Designing a nanobody against a bacterial SnoaL-like protein

The surface this nanobody covers on its target, a bacterial SnoaL-like domain-containing protein, spans a helix and nearby strands and loops, mixing hydrophobic and charged side chains.

The target sequence is: MSDKNKAILEEANAAIAEGNNEGFLSCCTDDTEWMFVGDKTLKGKEAVRQYMAMTYIEPPKFMVSNLIAEGNFVTALGDITMKDEDGKAAHYSYCDIWRFRDGKIVELRAFVIKT

The starting binder is: DVQLVESGGGLVQPGGSLRLSCAASGFTLSRFNSGWFRQAPGKEREFIGAIDSDSGRIFYAVSVKGRFTISRDNSKNTLYLQMNSLRPEDTAVYYCAALRLSGKSGFPGDWYWGQGTLVTVSS

Here is the predicted structure of the unmutated complex.
């Protein structure tokens, strides 16, 4: 149900944008993982919660350009502003591949590039 | 070079108060998101709260909201945790953390951790 998964992701992203991290996490499985390609993987909902708590204290400013769904995957293309390694606001382009299982997010595979 | 050092832990009675300090050296604390975690014996590390480097917005875990207050003194490069209305379940080693946001991929950061300070709440 690829259109259903798109809608779930849109609801989850809206929660993040409103500063409601638990709203996003409610859309995730307990074993969900965030894989930042080329860096590290956050394994489990608690690891993701702690990362979001430290990273999304101020809700991120992001824009989704496209959602592409097929099977159990939804790919989100977009842009996000967040702090760089010097603590200054910077612009990033992202390709986030979300995998679903039974209507829940089970995995993020994220490609995030500073532009 | 980068160091976070917690202090102020100790024994306190239920209902009491305690103030923890986290002195940072080797970097400017206010340029990084920073916060507090705790770990009780036999349990996973638990997030307590954090302050955003730019906005100064502070987020608290539900378990401590209304009882704990985070503040930062930029002139002393120090983060504080004021703990009020302490309960036996607040007994833990308390850790200061700072997050360097933009890592290699631009999203995950590097964590800096203190060595911890023990807080025991017991009558």
């Amino acid at each position: 149900m690829s259109d259903k998964n798109k809608a779930i992701l849109e609801e989850a992203n809206a929660a993040i944008a409103e500063g409601n991290n638990e709203g996003f996490l409610s859309c995730c499985t307990d074993d969900t993982e965030w894989m930042f390609v080329g860096d590290k993987t956050l394994k489990g909902k608690e690891a993701v919660r702690q990362y979001m708590a430290m990273t999304y204290i101020e809700p991120p400013k992001f824009m989704v350009s496209n959602l592409i769904a097929e099977g159990n995957f939804v790919t989100a293309l977009g842009d996000i502003t967040m702090k760089d390694e010097d603590g200054k606001a910077a612009h990033y382009s992202y390709c986030d591949i979300w995998r679903f299982r039974d209507g829940k997010i089970v995995e993020l595979r994220a490609f995030v590039i500073k532009t | 070079d980068v160091q976070l050092v917690e202090s102020g832990g100790g024994l306190v009675q239920p209902g009491g108060s305690l103030r923890l300090s986290c002195a940072a050296s080797g970097f400017t604390l206010s340029r990084f998101n920073s916060g507090w975690f705790r770990q009780a014996p036999g349990k996973e590390r638990e997030f307590i709260g954090a302050i955003d480097s730019d906005s100064g917005r502070i987020f608290y875990a539900v378990s401590v909201k209304g009882r704990f207050t985070i503040s930062r003194d930029n002139s002393k490069n120090t983060l504080y945790l004021q703990m009020n209305s302490l309960r036996p379940e607040d007994t833990a080693v308390y850790y200061c953390a700072a997050l360097r946001l933009s890592g290699k991929s631009g999203f995950p950061g590097d964590w800096y951790w203190g060595q911890g300070t023990l807080v025991t709440v017991s009558s």

Numbering is sequential along each chain and follows no antibody scheme. All structures and effects here are model predictions, untested by experiment. Each trial makes one substitution in the parent sequence, the best binder so far, and is compared with it.

Would Phe107 to Trp hurt the binder's grip? No, predicted binding holds steady. In CDR3, phenylalanine packs against target Phe36, Tyr51, Ile80, Met82 and Val112, and its backbone hydrogen-bonds to Tyr51. The larger tryptophan keeps only Phe36, Ile80 and Met82, so extra aromatic surface seems to buy nothing.

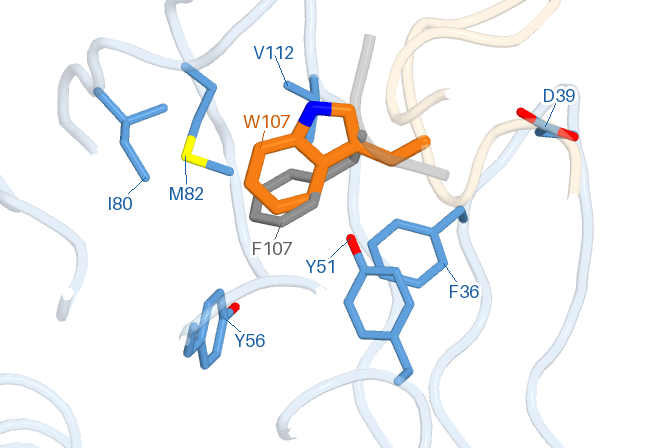
Phe107 to Trp near target Phe36, Ile80 and Met82, with the old side chain gray, the new one orange and target residues blue. The close-ups each come from a single predicted structure, whose polar contacts are dashed; the description keeps to bonds found in a majority of the models.

What is Asp52 to Lys likely to do to binding? It is expected to diminish it. This CDR2 aspartate rests against target Ile57 and forms a salt bridge with target Lys83. Lysine reverses the charge and may repel that partner, but the variant cannot be placed reliably.

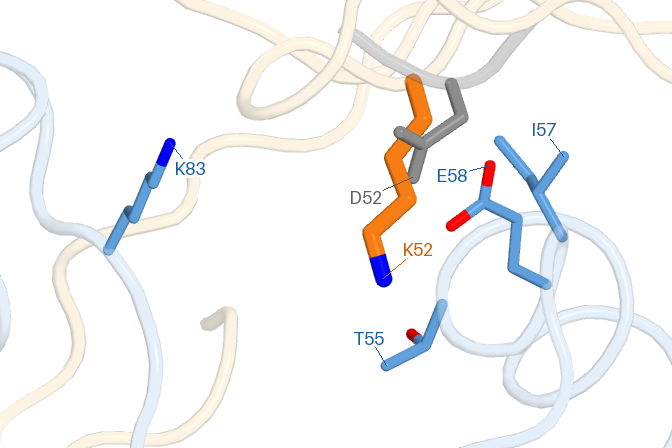
Asp52 to Lys, with target Ile57, Glu58 and Lys83.

Should Ile51 to Ser be a priority when choosing binders to make? Not particularly, as computed binding is unchanged. Both residues only graze target Ile57 from CDR2, so there is probably little contact to lose.

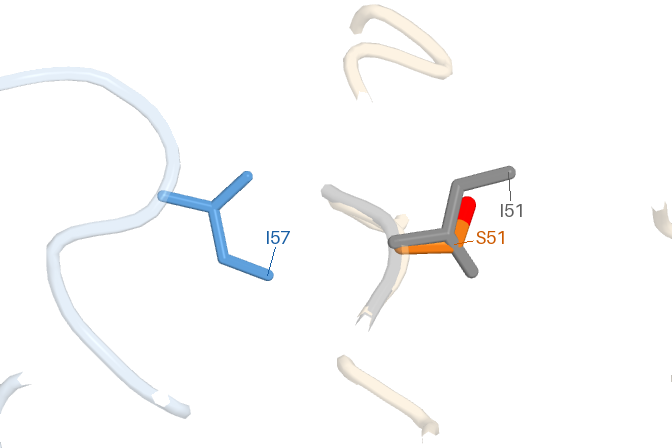
Ile51 to Ser, with target Ile57.

Does binding rise after Trp111 to Phe? No, it stays flat in the model. The CDR3 tryptophan lies against target Met54, while phenylalanine touches Gln50, Tyr51 and Met54. A smaller ring apparently covers this helix adequately.

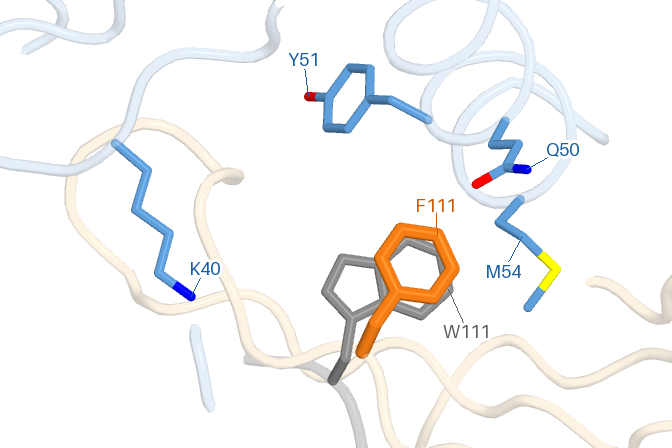
Trp111 to Phe, with target Gln50, Tyr51 and Met54.

Would Asp52 to Gln loosen the binder's hold? Yes, it is predicted to weaken binding. Glutamine is longer and uncharged, and leaves the binding position uncertain. Both replacements suggest that a short acid suits the space beside target Ile57 and Lys83. The salt bridge may not be the whole reason, since the Trp107 variant shifts it to binder Asp54 without penalty.

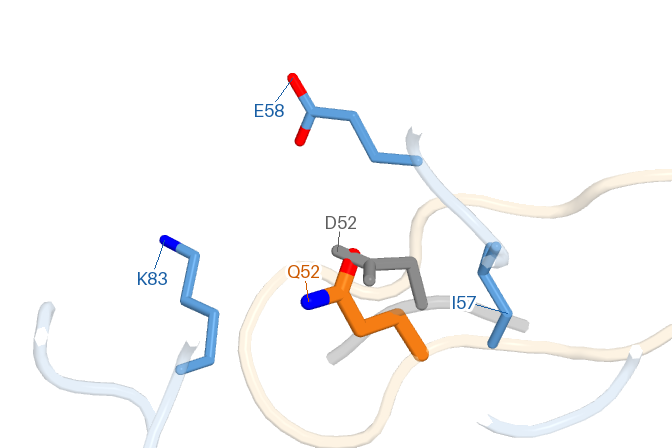
Asp52 to Gln, with target Ile57, Glu58 and Lys83.

What should Phe107 to Val do to binding? Likely nothing, the model says. Valine trades the ring's broad contacts for target Phe36 and Asp39, while the backbone of binder Gly103 gains a hydrogen bond to target Tyr92. The ring appears dispensable despite its many neighbors.

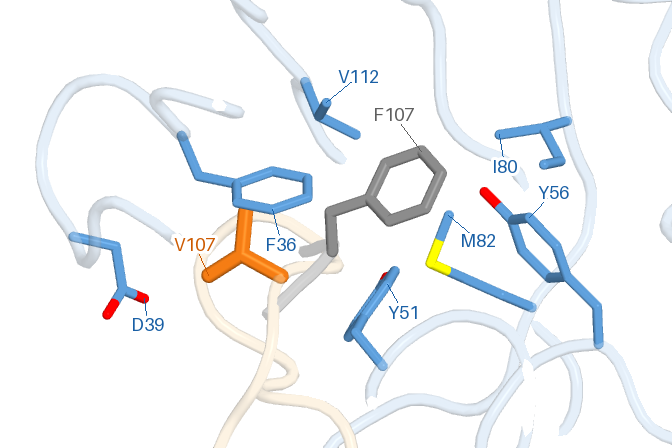
Phe107 to Val, with target Phe36, Asp39 and Tyr51.

Does Ser55 to Gly deserve priority? Not especially, since predicted binding is about the same. CDR2 loses the serine's hydrogen bond to target Glu58, along with the salt bridges from binder Asp52 to target Lys83 and binder Arg57 to Glu58. These polar links may contribute little, perhaps because water competes for them.

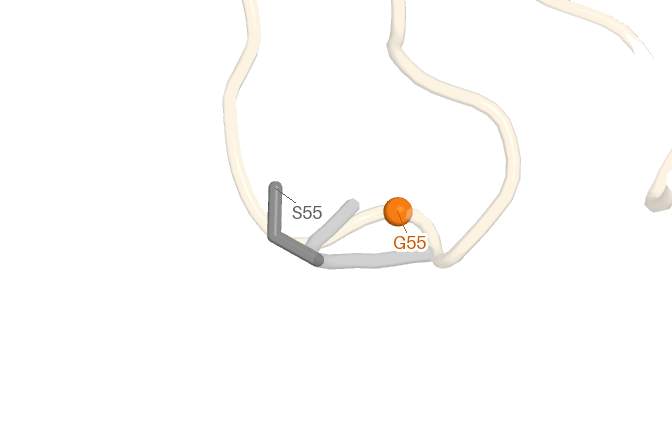
Ser55 to Gly, with the old binder laid onto the new pose and no target residue near enough to draw.

Does binding strengthen after Ser102 to Gln? No, it is computed to stay level. The CDR3 serine skims target Glu85 and Tyr92, whereas glutamine reaches Met82, Lys83 and Asp84 and hydrogen-bonds to the Lys83 backbone. Binder Asp52 and Leu101 lose their contacts with Lys83, which may cancel the gain.

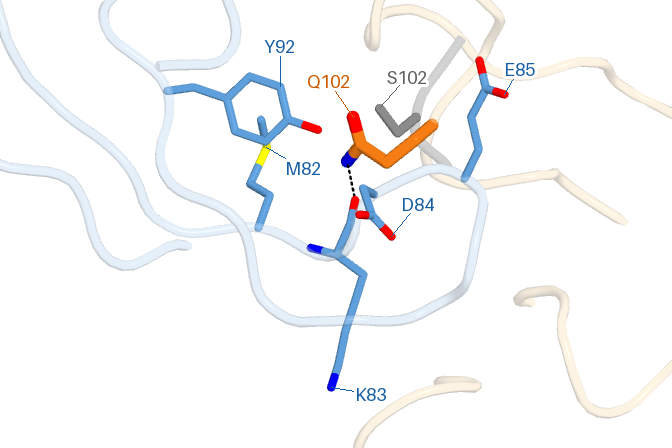
Ser102 to Gln, with target Met82, Lys83 and Asp84.

Would Arg57 to Leu hurt the grip? No, binding is expected to hold. The CDR2 arginine lies against target Ile57 and Glu58 and pairs with the latter's charge. Leucine keeps only the packing against Glu58, again suggesting that this salt bridge is optional.

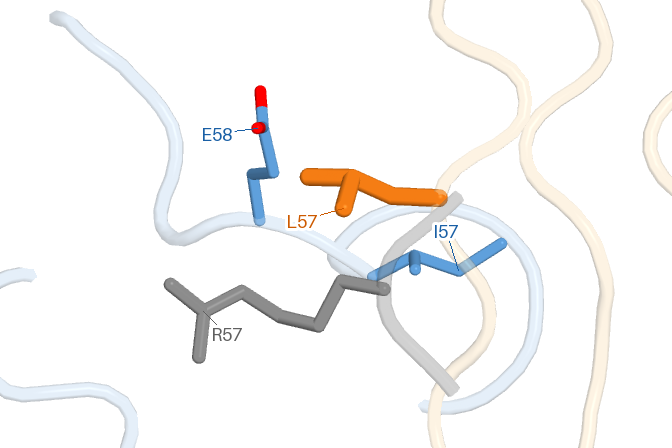
Arg57 to Leu, with target Ile57 and Glu58.

How is Gly106 to Asp likely to affect binding? The prediction is a decline. This CDR3 glycine has only faint contact with target Met82 and Tyr92. Aspartate puts a negative charge near target Asp39, making repulsion a plausible cause.

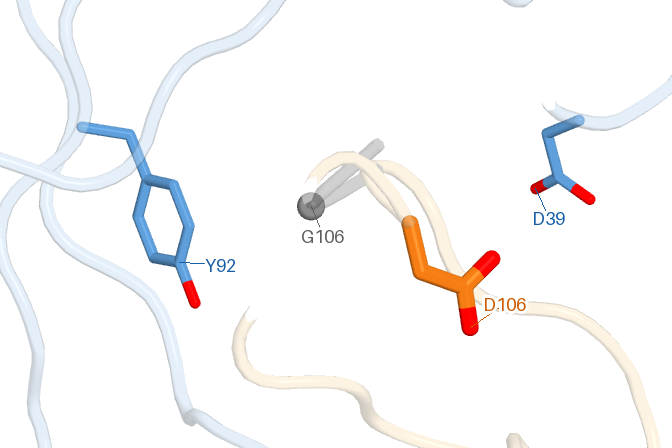
Gly106 to Asp, with target Asp39 and Tyr92.

Is Ser105 to Asp worth prioritizing? There is no particular reason, as modelled binding is unchanged. The CDR3 serine brushes target Phe36, Asp39 and Val112, and aspartate brushes Tyr92 and Val112. This acid seems to stay clear of Asp39, which could explain why it is tolerated.

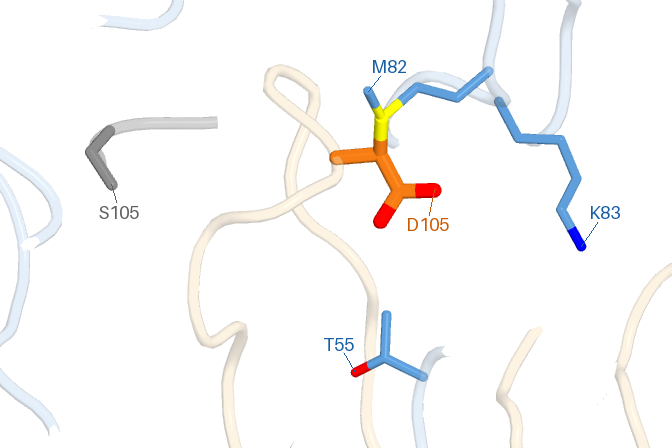
Ser105 to Asp, with the old binder laid onto the new pose and target Thr55, Met82 and Lys83 drawn.

Does binding rise after Leu99 to Trp? No, predicted binding falls sharply. Leucine, at the start of CDR3, sits against target Met54. No dependable arrangement emerges with tryptophan, possibly because its rigid rings cannot fit beside the helix.

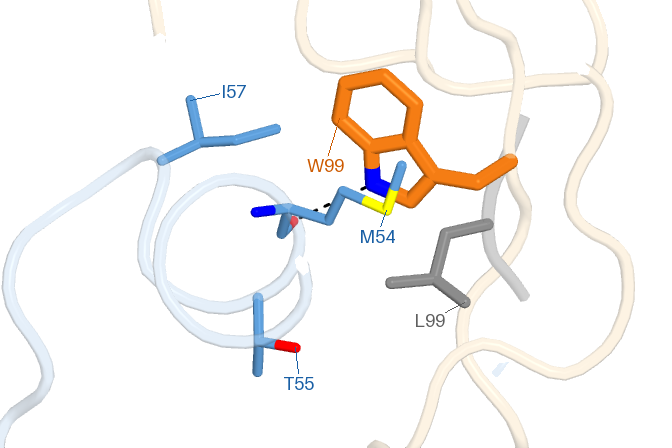
Leu99 to Trp, with target Met54, Thr55 and Ile57.

Would Asn33 to Phe weaken the binder's hold? Yes, severely, according to the model. This CDR1 asparagine hydrogen-bonds to the backbone of target Met54 and touches target Ile57. Phenylalanine cannot make that bond and needs more room. Either could matter, as the variant has no clear docking position.

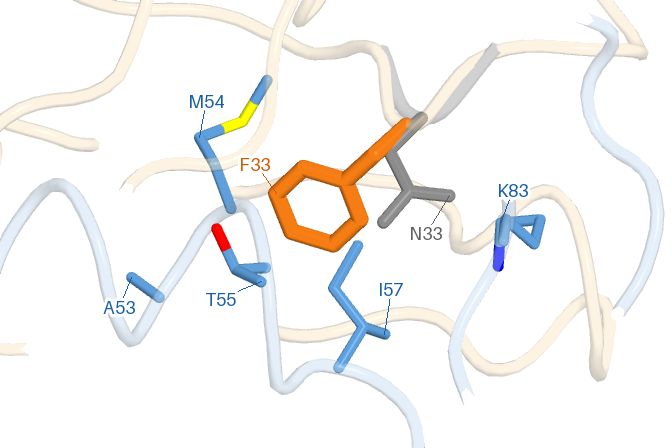
Asn33 to Phe, laid onto the earlier design's pose, with target Met54 and Ile57.

What is Arg57 to Tyr likely to do to binding? It is predicted to enhance it, and this variant replaces the starting binder as the parent sequence. Tyrosine gives up the salt bridge but keeps contact with both target Ile57 and Glu58, where leucine holds only Glu58. Covering both may help, though the contacts alone do not explain the advantage over arginine.

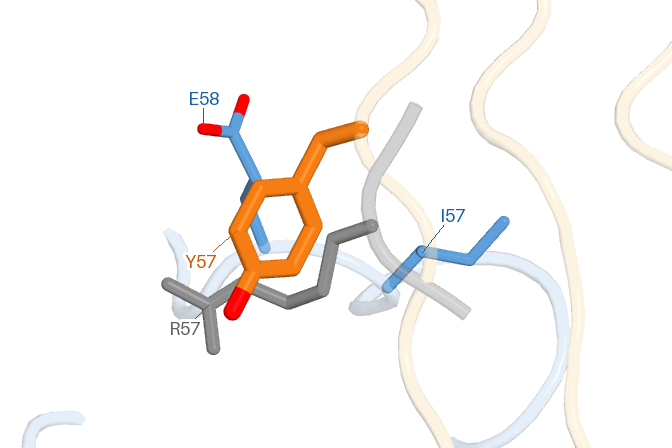
Arg57 to Tyr, with target Ile57 and Glu58.

Should Leu99 to Asp be prioritized? No, computed binding drops steeply. Aspartate scarcely reaches target Met54, and it probably pays to shed water beside that hydrophobic side chain. Together with the tryptophan result, this suggests that the site needs both moderate size and nonpolar character.

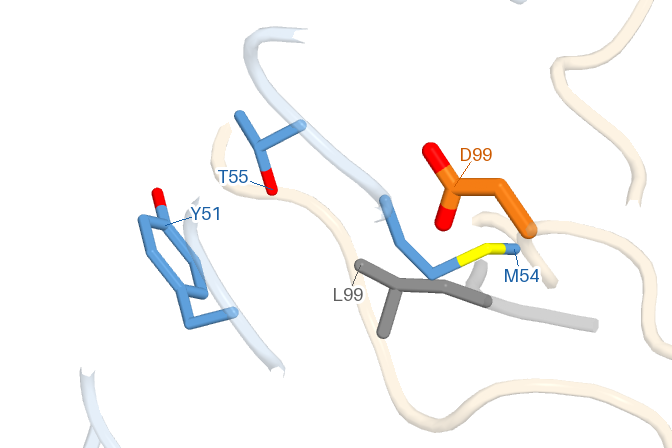
Leu99 to Asp, with target Tyr51, Met54 and Thr55.

Does binding increase after Tyr57 to Lys? No, the prediction is flat, so tyrosine stays. Lysine also lies along target Ile57 and Glu58, perhaps using its hydrocarbon stem in place of the ring. Aromatic character therefore seems unnecessary here.

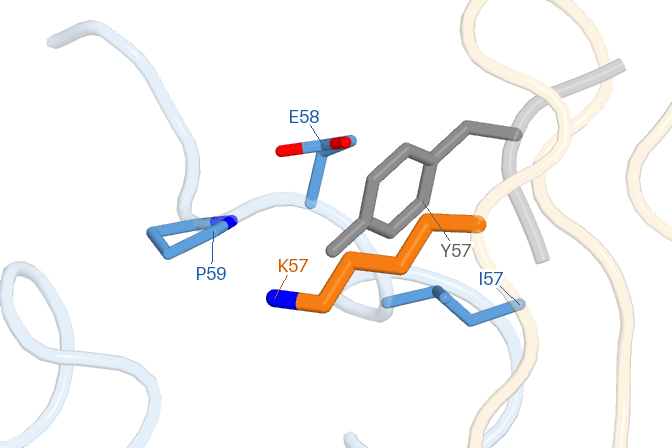
Tyr57 to Lys, with target Ile57, Glu58 and Pro59.

Would Gly35 to Leu hurt the grip? Yes, binding is expected to be far weaker. This CDR1 glycine hardly meets target Met54, yet the leucine variant cannot be positioned with confidence. The absence of a side chain may be what leaves room for the helix or preserves the nanobody's own packing.

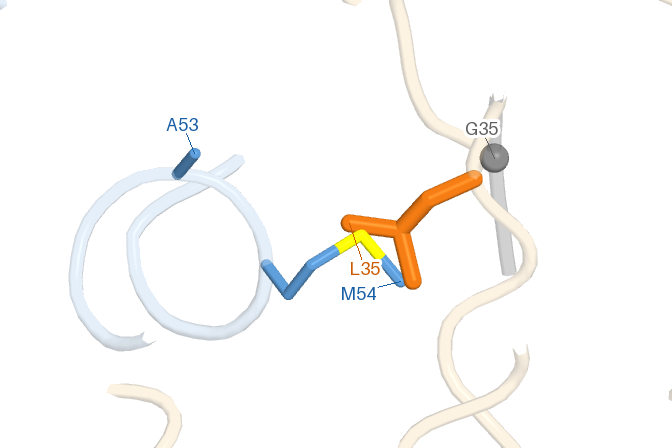
Gly35 to Leu, laid onto the earlier design's pose, with target Ala53 and Met54.

What should Trp111 to Gln do to binding? It diminishes it in the model. In the parent sequence, tryptophan presses against target Gln50 and Met54, whereas glutamine just grazes Met54. Since phenylalanine is tolerated, the missing feature is probably a broad nonpolar face.

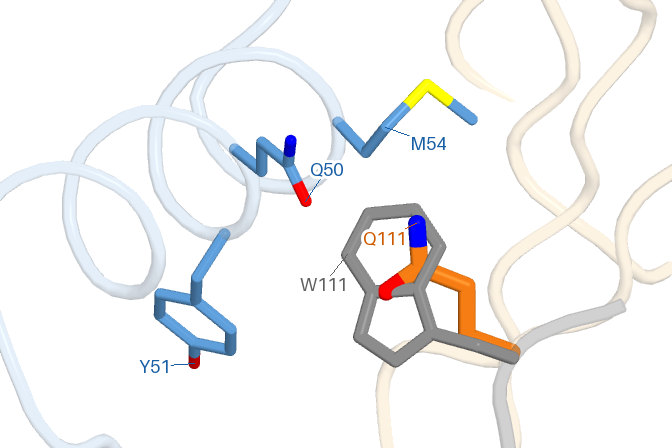
Trp111 to Gln, with target Gln50, Tyr51 and Met54.

Does Phe107 to Gly merit priority? Yes, predicted binding rises greatly, and the substitution is kept. The ring, which in this parent contacts target Phe36, Asp39 and Val112, gives way to a glycine that only skims Phe36 and Tyr51. Binder Ser105 now packs against target Asp39, binder Pro108 gains a backbone hydrogen bond to target Lys40, and binder Trp111 exchanges target Met54 for Tyr51. Glycine may let CDR3 settle in a way that phenylalanine, tryptophan and valine do not.

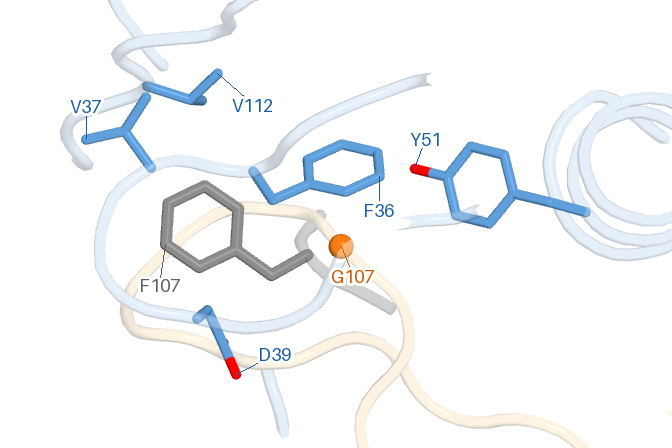
Phe107 to Gly, with target Phe36, Asp39, Tyr51 and Val112.

The best design combines Arg57 to Tyr with Phe107 to Gly. It is predicted to bind far better than the start, and its interface is modelled with confidence.

Its sequence is: DVQLVESGGGLVQPGGSLRLSCAASGFTLSRFNSGWFRQAPGKEREFIGAIDSDSGYIFYAVSVKGRFTISRDNSKNTLYLQMNSLRPEDTAVYYCAALRLSGKSGGPGDWYWGQGTLVTVSS

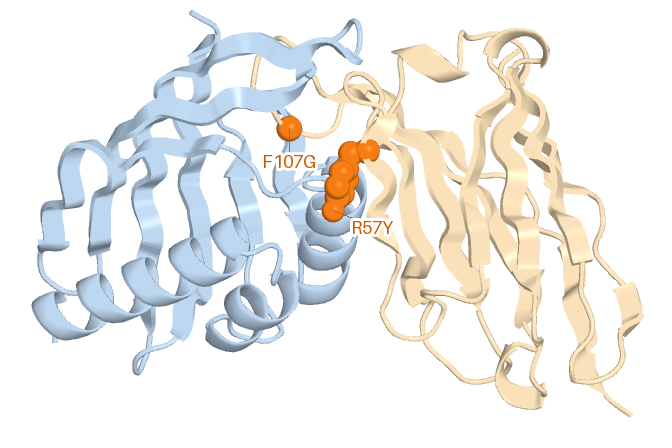
The whole final complex, with the target pale blue, the binder pale orange and side chains that differ from the start as orange spheres.

The predictions favor a binder that fits closely around target Met54 and Ile57. On the binder, that means hydrogen-bonding Asn33, tiny Gly35, medium-sized hydrophobic Leu99 and an aromatic residue at 111, with framework Phe37 and Phe47 also lying against the helix. In CDR2, they favor the short acid Asp52 near target Lys83, and tyrosine or lysine at binder position 57. In CDR3, they favor glycines at 106 and 107, in a loop whose backbone hydrogen-bonds to target Lys40 and Tyr51.

They disfavor bulk at binder positions 33, 35 and 99, an acid at 99 or 106, lysine or glutamine at 52, and glutamine in place of the ring at 111.